Single edits to a nanobody against a polymerase nucleotidyl transferase domain

The target is a polymerase nucleotidyl transferase domain-containing protein from Candidatus Magnetominusculus xianensis.

Target sequence: MATRSNTTSKELLLKIKELQPELKKRFSVRSIGLFGSTATGLSNEQSDVDILVELDEPTFDHYMELKFRLEEALGCDVDLVLKDTLKPRLKPIIEKEVRYG

Starting nanobody, numbered sequentially along the chain: EVQLVESGGGVVQPGGSLRLSCVASRISVEDHLMAWYRQTPGNQRDWLATIWDNGRTEYADSVKGRFTVSRDNAKNTVYLQMNSLRPEDTALYYCRDGTKNYWGQGTLVTVSS

The predicted pose of the binder on its target:
Amino acid sequence: MATRSNTTSKELLLKIKELQPELKKRFSVRSIGLFGSTATGLSNEQSDVDILVELDEPTFDHYMELKFRLEEALGCDVDLVLKDTLKPRLKPIIEKEVRYG
Amino acid sequence: EVQLVESGGGVVQPGGSLRLSCVASRISVEDHLMAWYRQTPGNQRDWLATIWDNGRTEYADSVKGRFTVSRDNAKNTVYLQMNSLRPEDTALYYCRDGTKNYWGQGTLVTVSS
């Protein structure tokens, strides 16, 4: 039997895949993926969902609107990270974990 | 509990300057996207400026060249330096933690002609 965390990750990725045309059009999303404990199946209960994105137009407005749209669609709090703002030491770690939608 | 406390608002003549402060607790401003907004009666809050966690700054067109966002990580404080103030800058000014979506209570700026 799959863990609650693993089932949630698969469901979240499916929802993200369904949203991508809207996210590209409204918020300039170029790529979007899950990372962190949710992506690896290690999340416990009410963990925030960690999402990594690349935006063609990485404005604060696009960031905030995207964050709220994802929280609405996924039904949970989202920690939204722009790939371009990652500190250099974290980038390779997160890239190994990320699961793109 | 996260708190954002704005200060530095007041009454200033057109052409004048003010510096607003936003002191944060229970978060580190250097790790969060911190932004300034303002609101006039009957209108939505308008975004003005952001300082990103990597230090990059971004401004609304209406304030570019007049306003500067900055931070002092040791004091856990974000600043908005406002120069060349105009009567239309009169508003309630808010600090916002964009990463966790917390708002401050606001500080009033009045630019009287």
């Amino acid at each position: 039997m799959a863990t609650r965390s693993n089932t949630t990750s698969k469901e979240l990725l499916l929802k993200i895949k369904e949203l991508q045309p809207e996210l590209k059009k409204r918020f300039s999303v170029r790529s979007i993926g899950l990372f962190g404990s949710t992506a690896t199946g290690l999340s416990n209960e009410q963990s925030d969902v960690d999402i990594l994105v690349e935006l063609d137009e990485p404005t604060f407005d696009h960031y905030m609107e995207l964050k709220f749209r994802l929280e609405e669609a996924l039904g949970c709090d989202v920690d939204l990270v722009l790939k371009d703002t990652l500190k250099p030491r974290l980038k390779p770690i997160i890239e190994k974990e990320v699961r793109y939608g | 509990e996260v708190q954002l406390v704005e200060s530095g608002g007041g009454v200033v003549q057109p052409g004048g300057s003010l510096r607003l402060s936003c002191v944060a607790s229970r978060i580190s401003v250097e790790d969060h996207l911190m932004a300034w907004y303002r609101q006039t009666p009957g209108n939505q809050r308008d975004w003005l400026a952001t300082i990103w966690d990597n230090g990059r700054t971004e401004y609304a067109d209406s304030v570019k060249g007049r306003f500067t966002v900055s931070r002092d990580n040791a004091k856990n404080t974000v600043y908005l330096q406002m120069n060349s103030l105009r009567p239309e800058d009169t508003a309630l000014y808010y600090c916002r933690d964009g990463t966790k979506n917390y708002w401050g209570q606001g500080t009033l700026v009045t630019v009287s002609s």

Every structure and outcome described here is a computational prediction, and none has been measured.

The first variant has phenylalanine in place of Leu33, in CDR1, and ranks far lower than the starting design. The leucine lies against the target's Phe60 and Tyr63, whereas the variant cannot be placed reliably on the target. A rigid ring may be too bulky beside these aromatic side chains.

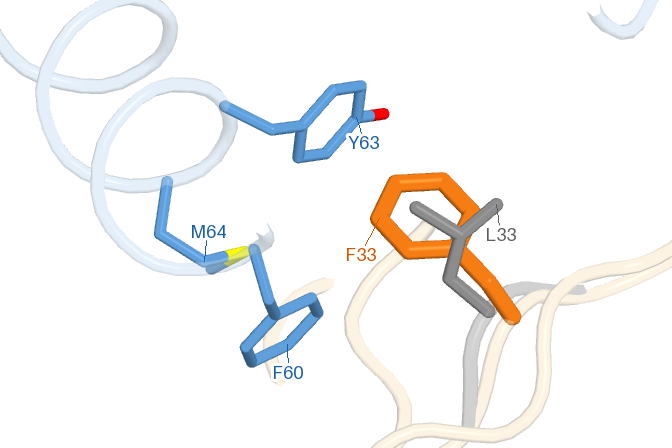
Phenylalanine in place of Leu33, overlaid on the earlier pose near the target's Phe60, Tyr63 and Met64, with the old side chain gray, the new one orange and target residues blue. Only one of the repeated predictions is pictured each time, with dashes for its possible hydrogen bonds; the discussion ignores those that don't recur across predictions.

Phenylalanine in place of Gly98, in CDR3, also ranks far lower. The glycine only grazes the target's Phe60, Tyr63, Met64 and Lys67, and the edit leaves the binding mode uncertain. There may be no room for a ring here, or the loop may need a backbone shape that glycine allows.

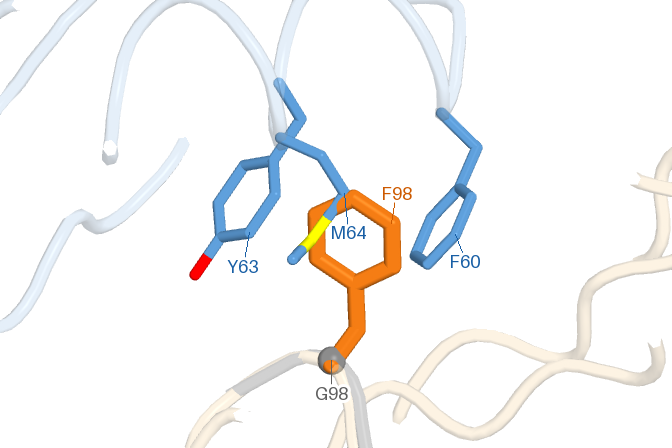
Phenylalanine in place of Gly98, overlaid on the earlier pose near the target's Phe60, Tyr63 and Met64.

With tyrosine in place of Arg56, in CDR2, the design ranks far lower. The arginine hydrogen bonds to the backbone of the target's Pro58, and the variant yields no dependable model of the complex. Tyrosine probably cannot reproduce the reach and geometry of that flexible donor.

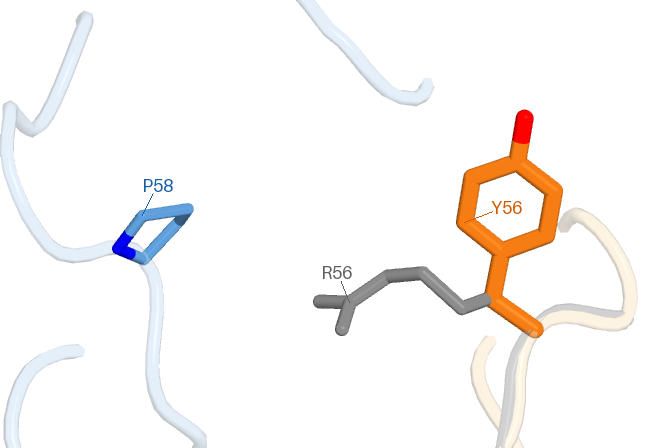
Tyrosine in place of Arg56, overlaid on the earlier pose near the target's Pro58.

Leucine in place of Arg96, at the base of CDR3, ranks higher and gives a new running best. The arginine brushes the target's Met64 and Phe68, and the leucine is just as lightly in touch with Phe60 and Met64. Elsewhere, the binder's Asp53 gains a hydrogen bond to the target's Thr85. With so little direct contact, the benefit may come from removing a charge beside a hydrophobic patch.

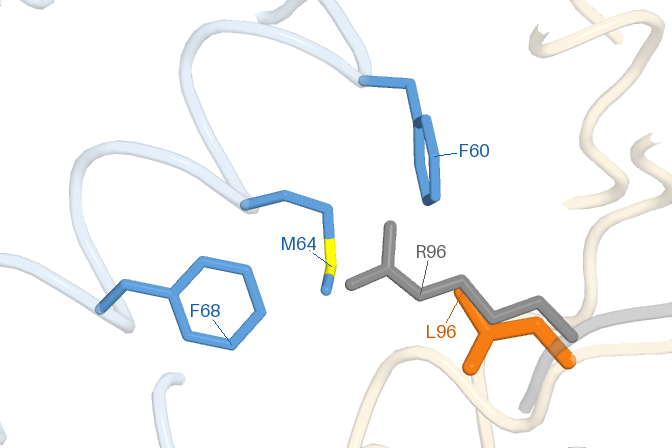
Leucine in place of Arg96, with the target's Phe60, Met64 and Phe68.

Added to that design, glutamine in place of Asp53, in CDR2, ranks higher and is carried forward. The aspartate's hydrogen bond to the target's Thr85 gives way to packing against the same residue. The binder's Trp52 now also reaches Thr85, its Asn54 hydrogen bonds to the backbone of the target's Asp84, and its Glu30 forms a salt bridge with the target's Lys87. A longer, neutral side chain seems to let the surrounding loops settle against this stretch.

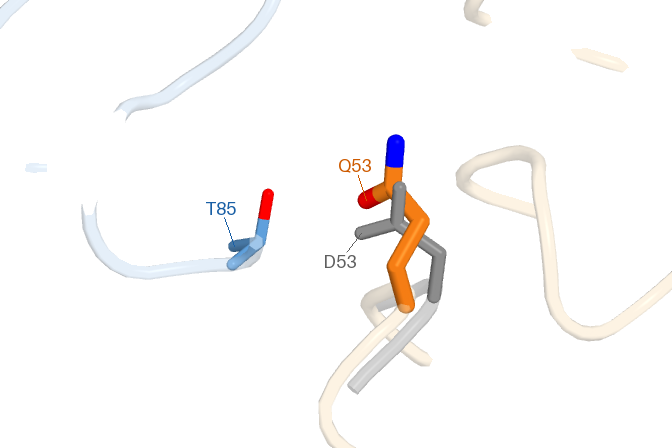
Glutamine in place of Asp53, with the target's Thr85.

The variant with leucine in place of Thr99, in CDR3, ranks higher and becomes the running best, now carrying Gln53, Leu96 and Leu99. The backbone hydrogen bond to the target's Lys67 persists, and the leucine adds contact with Asp79, on a target strand. The binder's Glu30 gains packing against Lys87, while its Trp52 loses touch with Thr59. Leucine plausibly covers surface that threonine is too short to reach.

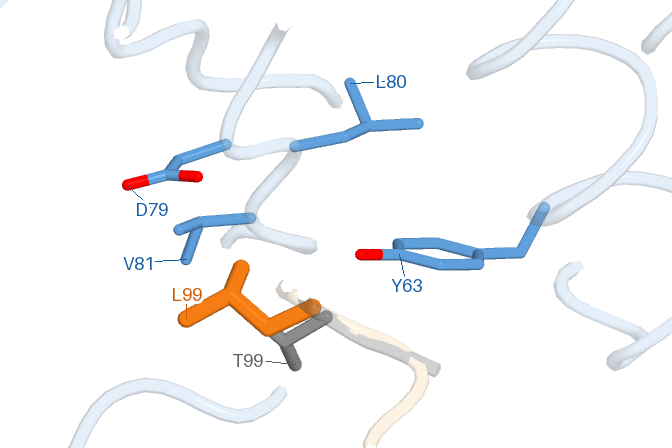
Leucine in place of Thr99, with the target's Tyr63, Asp79, Leu80 and Val81.

Tyrosine in place of Glu58, in CDR2, ranks far lower than the running best. The glutamate rests against the target's Thr59 and Phe60 and hydrogen bonds to the Phe60 backbone, while the tyrosine makes no lasting contact. The binder's Gln53 also leaves Thr85, and its Arg56 loses the bond to Pro58. A new backbone hydrogen bond from Asn54 to the target's Thr85 and closer contact of Leu96 with Phe60 do not compensate. The carboxylate, a good acceptor for a backbone amide, appears to anchor this side of the interface.

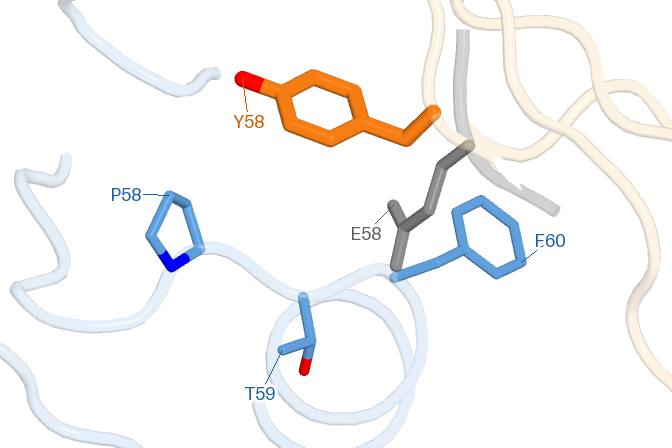
Tyrosine in place of Glu58, with the target's Pro58, Thr59 and Phe60.

Histidine in place of Asn54, in CDR2, ranks about level with the running best and is not kept. It preserves contact with the target's Thr85 but lacks the hydrogen bond to the Asp84 backbone. The binder's Glu30 and Trp52 also lose their packing against Lys87 and Thr85, respectively, so these peripheral contacts appear dispensable.

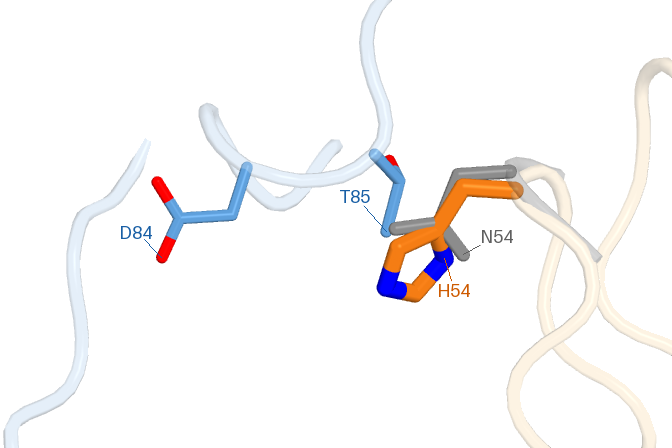
Histidine in place of Asn54, with the target's Asp84 and Thr85.

With lysine in place of Leu99, the design ranks far lower. Like leucine, the lysine keeps the backbone bond to the target's Lys67 and lies against Asp79, though the binder's neighboring Lys100 stops packing against that aspartate. Such small changes do not explain so large a drop. An extra positive charge near Lys100 and the target's Lys67 may be unfavorable, despite the nearby acid.

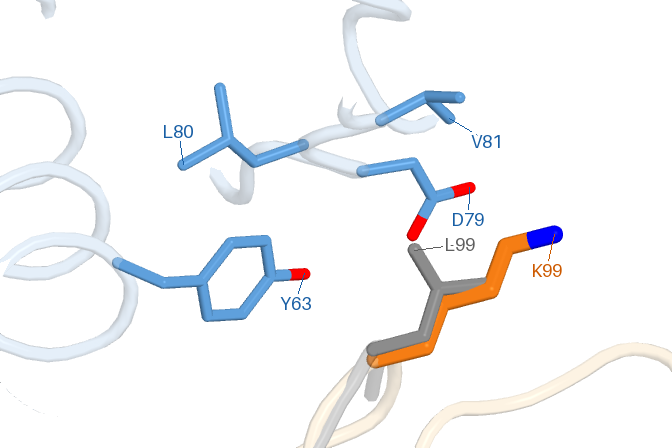
Lysine in place of Leu99, with the target's Tyr63, Asp79, Leu80 and Val81.

Threonine in place of Asp31, in CDR1, leaves the rank essentially unchanged, and the aspartate stays. The salt bridge to the target's Lys87 disappears, and threonine finds no persistent partner. The binder's Glu30 still pairs with that lysine, which may make a second acid redundant.

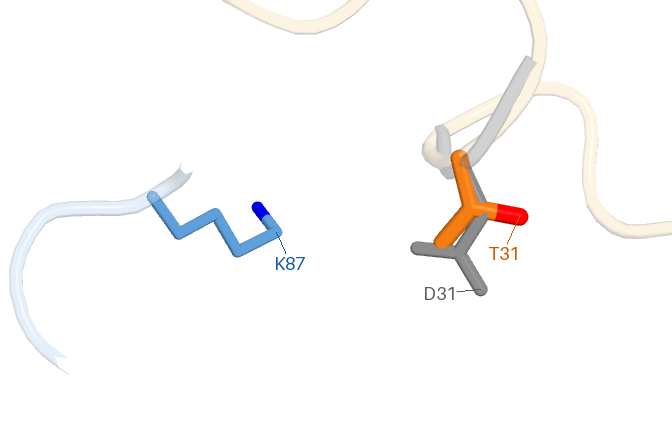
Threonine in place of Asp31, with the target's Lys87.

Serine in place of Leu99 ranks lower. The backbone bond to the target's Lys67 survives, but neither this residue nor the binder's Lys100 now packs against Asp79. The binder's Trp52 regains Thr59, and its Glu30 loses packing against Lys87. The pattern resembles the earlier one with threonine, supporting the inference that a short polar side chain leaves useful surface uncovered.

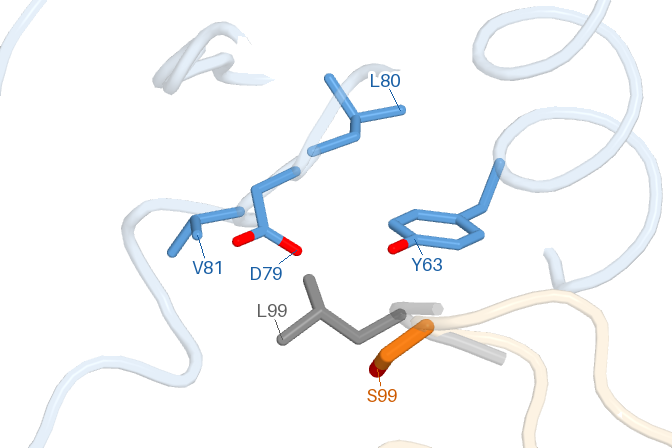
Serine in place of Leu99, with the target's Tyr63, Asp79, Leu80 and Val81.

The variant with arginine in place of Ala35, at the end of CDR1, ranks far lower. Alanine sits directly against the target's Phe60, and with arginine the prediction settles on no trustworthy arrangement. A long, charged side chain probably crowds the space that receives the target's ring.

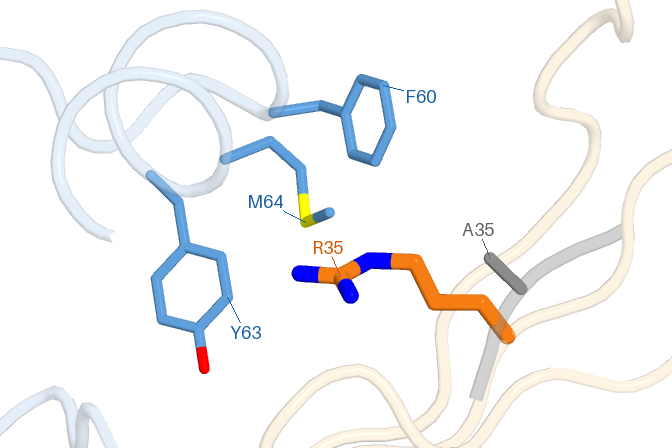
Arginine in place of Ala35, shown near the target's Phe60, Tyr63 and Met64.

Aspartate in place of Glu30, in CDR1, ranks much the same as the running best, which retains glutamate. The shorter acid keeps the salt bridge to the target's Lys87 and gives up only the packing against it. Side-chain length seems to matter little here.

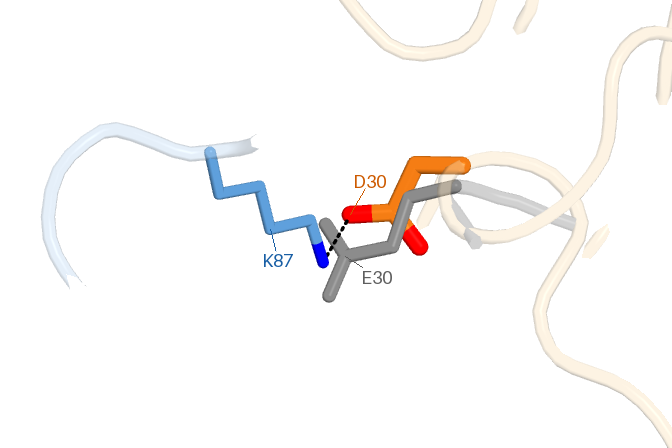
Aspartate in place of Glu30, with the target's Lys87.

With histidine in place of Gln53, the variant ranks far lower. Histidine maintains contact with the target's Thr85 and even adds a hydrogen bond to it. The only loss is the packing of the binder's Glu30 against Lys87, which other variants shed without penalty, so the contacts do not account for the result. As with aspartate at this position, a hydrogen bond to Thr85 does not ensure a higher rank.

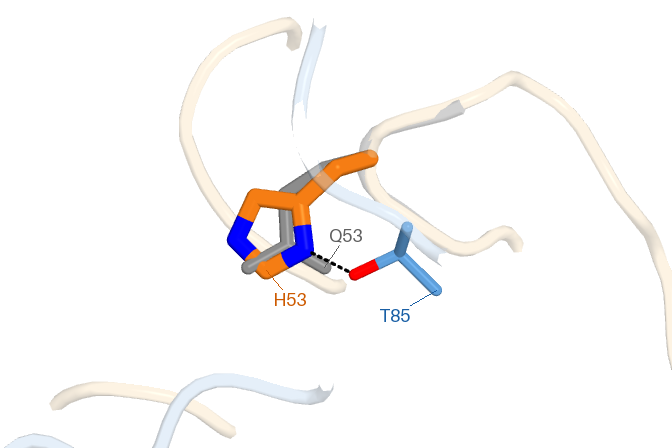
Histidine in place of Gln53, with the target's Thr85.

Tryptophan in place of Leu99 ranks lower. It retains both the backbone bond to the target's Lys67 and the contact with Asp79, while the binder's Lys100 loses its packing against Asp79. The large indole finds no additional partner and may be more than the site comfortably holds.

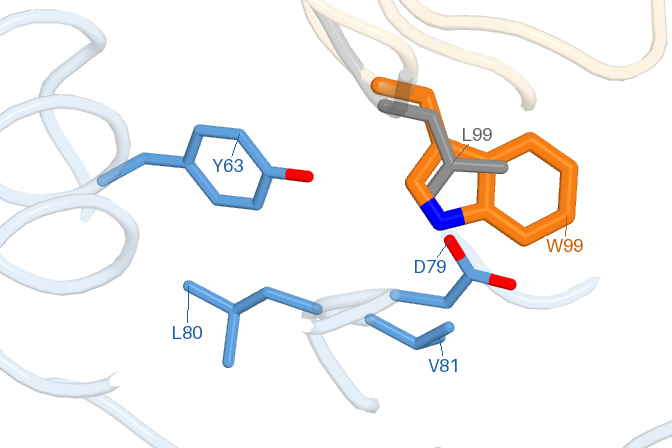
Tryptophan in place of Leu99, with the target's Tyr63, Asp79, Leu80 and Val81.

The design with isoleucine in place of Trp52, in CDR2, ranks far lower. Tryptophan spans the target's Phe60, Tyr63, Leu82 and Thr85, whereas isoleucine reaches only Thr85. The bond from the binder's Arg56 to the target's Pro58 also breaks. Hydrophobic character alone appears insufficient, and the broad, flat ring is probably what ties these target residues into one contact surface.

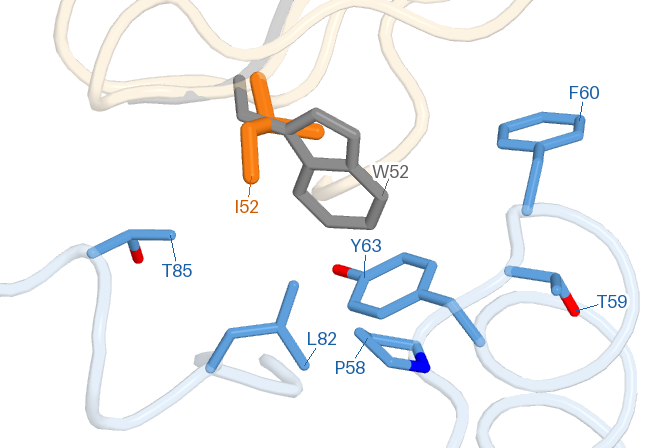
Isoleucine in place of Trp52, with the target's Pro58, Thr59, Phe60, Tyr63, Leu82 and Thr85.

Aspartate in place of Tyr102, in CDR3, makes no appreciable difference to the rank and is not carried forward. Neither side chain engages the target consistently, which probably explains why so different a residue is tolerated.

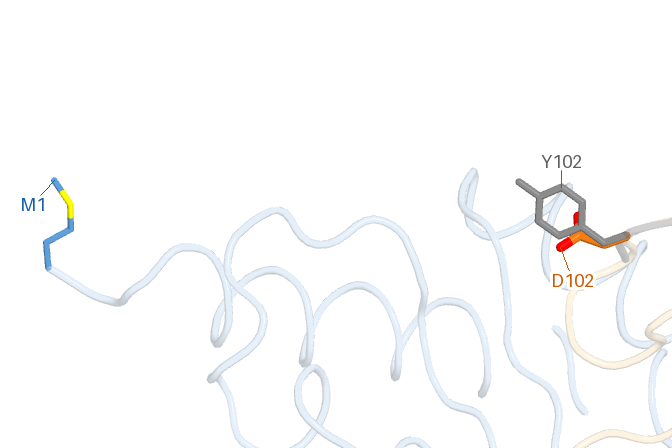
Aspartate in place of Tyr102, with the target's Met1.

Phenylalanine in place of Leu99 ranks about even with the running best, so leucine remains. The ring keeps the backbone bond to the target's Lys67 and extends the contact from Asp79 to Leu80 and Val81. The binder's Lys100 and Glu30 lose their packing against Asp79 and Lys87, and the wider coverage may offset this. Because Lys100 loses the same contact with lysine, serine and tryptophan at position 99, that loss alone cannot explain their lower ranks. A nonpolar side chain of moderate size fits the whole series best.

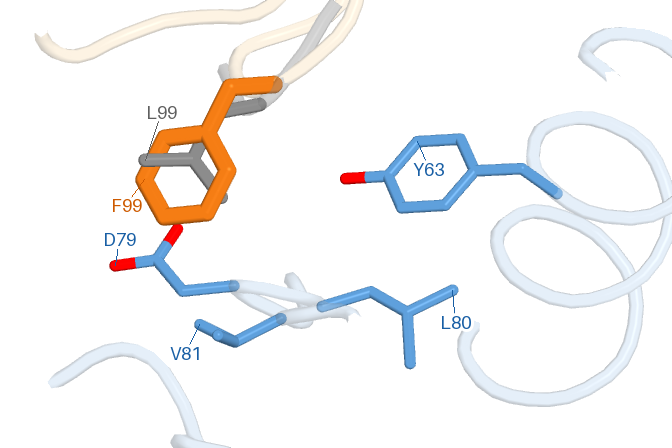
Phenylalanine in place of Leu99, with the target's Tyr63, Asp79, Leu80 and Val81.

With phenylalanine in place of Leu96, the rank is again about the same, and the edit is not kept. The ring presses against the target's Phe60 and Met64, which leucine only skims, but the binder's Asn101 loses contact with the target's Phe68. The gain and loss may cancel, and either nonpolar residue seems to suit the position.

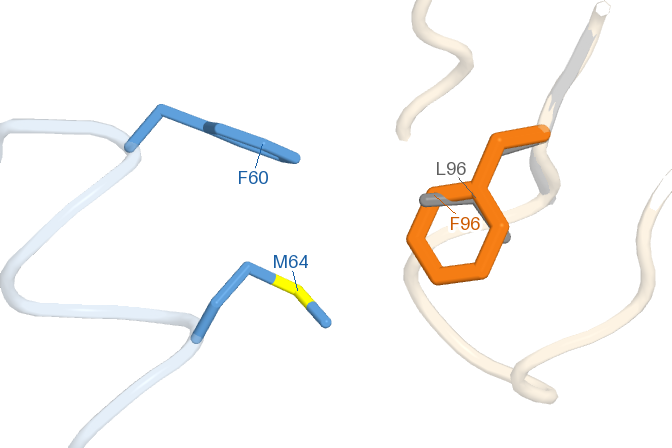
Phenylalanine in place of Leu96, with the target's Phe60 and Met64.

The best design overall carries glutamine in place of Asp53, leucine in place of Arg96 and leucine in place of Thr99. It ranks far higher than the starting design, and its interface is predicted with confidence.

Final nanobody: EVQLVESGGGVVQPGGSLRLSCVASRISVEDHLMAWYRQTPGNQRDWLATIWQNGRTEYADSVKGRFTVSRDNAKNTVYLQMNSLRPEDTALYYCLDGLKNYWGQGTLVTVSS

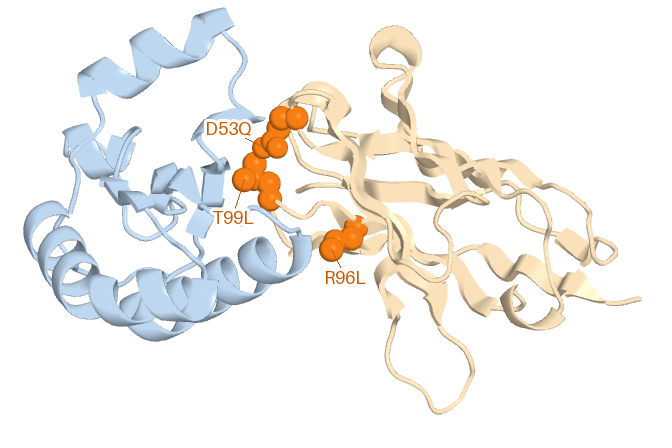
The whole final complex, with the target pale blue, the binder pale orange and the side chains that differ from the start as orange spheres.

The predictions favor a binder that closely surrounds the target's Phe60 and covers the adjacent Tyr63. The binder's Leu33, Ala35 and Trp52 do this together with Tyr37, Trp47 and Thr50, which were not varied. The preferred side chains are aliphatic at 33, small at 35 and broadly aromatic at 52, with glycine at 98 and leucine or phenylalanine at 96. Beside this core, Arg56 and Glu58 supply hydrogen bonds to the target's backbone at Pro58 and Phe60.

On one flank, the models prefer glutamine at 53 against the target's Thr85. On the other, they prefer leucine or phenylalanine at 99 against Asp79, next to the binder's Lys100, which forms salt bridges with the target's Asp48 and Asp79. Positions 30, 31, 54 and 102 each tolerate the substitution tried, although an acid always remains near the target's Lys87. The predictions weigh against bulky replacements at 33, 35 and 98, isoleucine at 52, tyrosine at 56 or 58, aspartate or histidine at 53, arginine at 96, and a short polar, positively charged or oversized side chain at 99.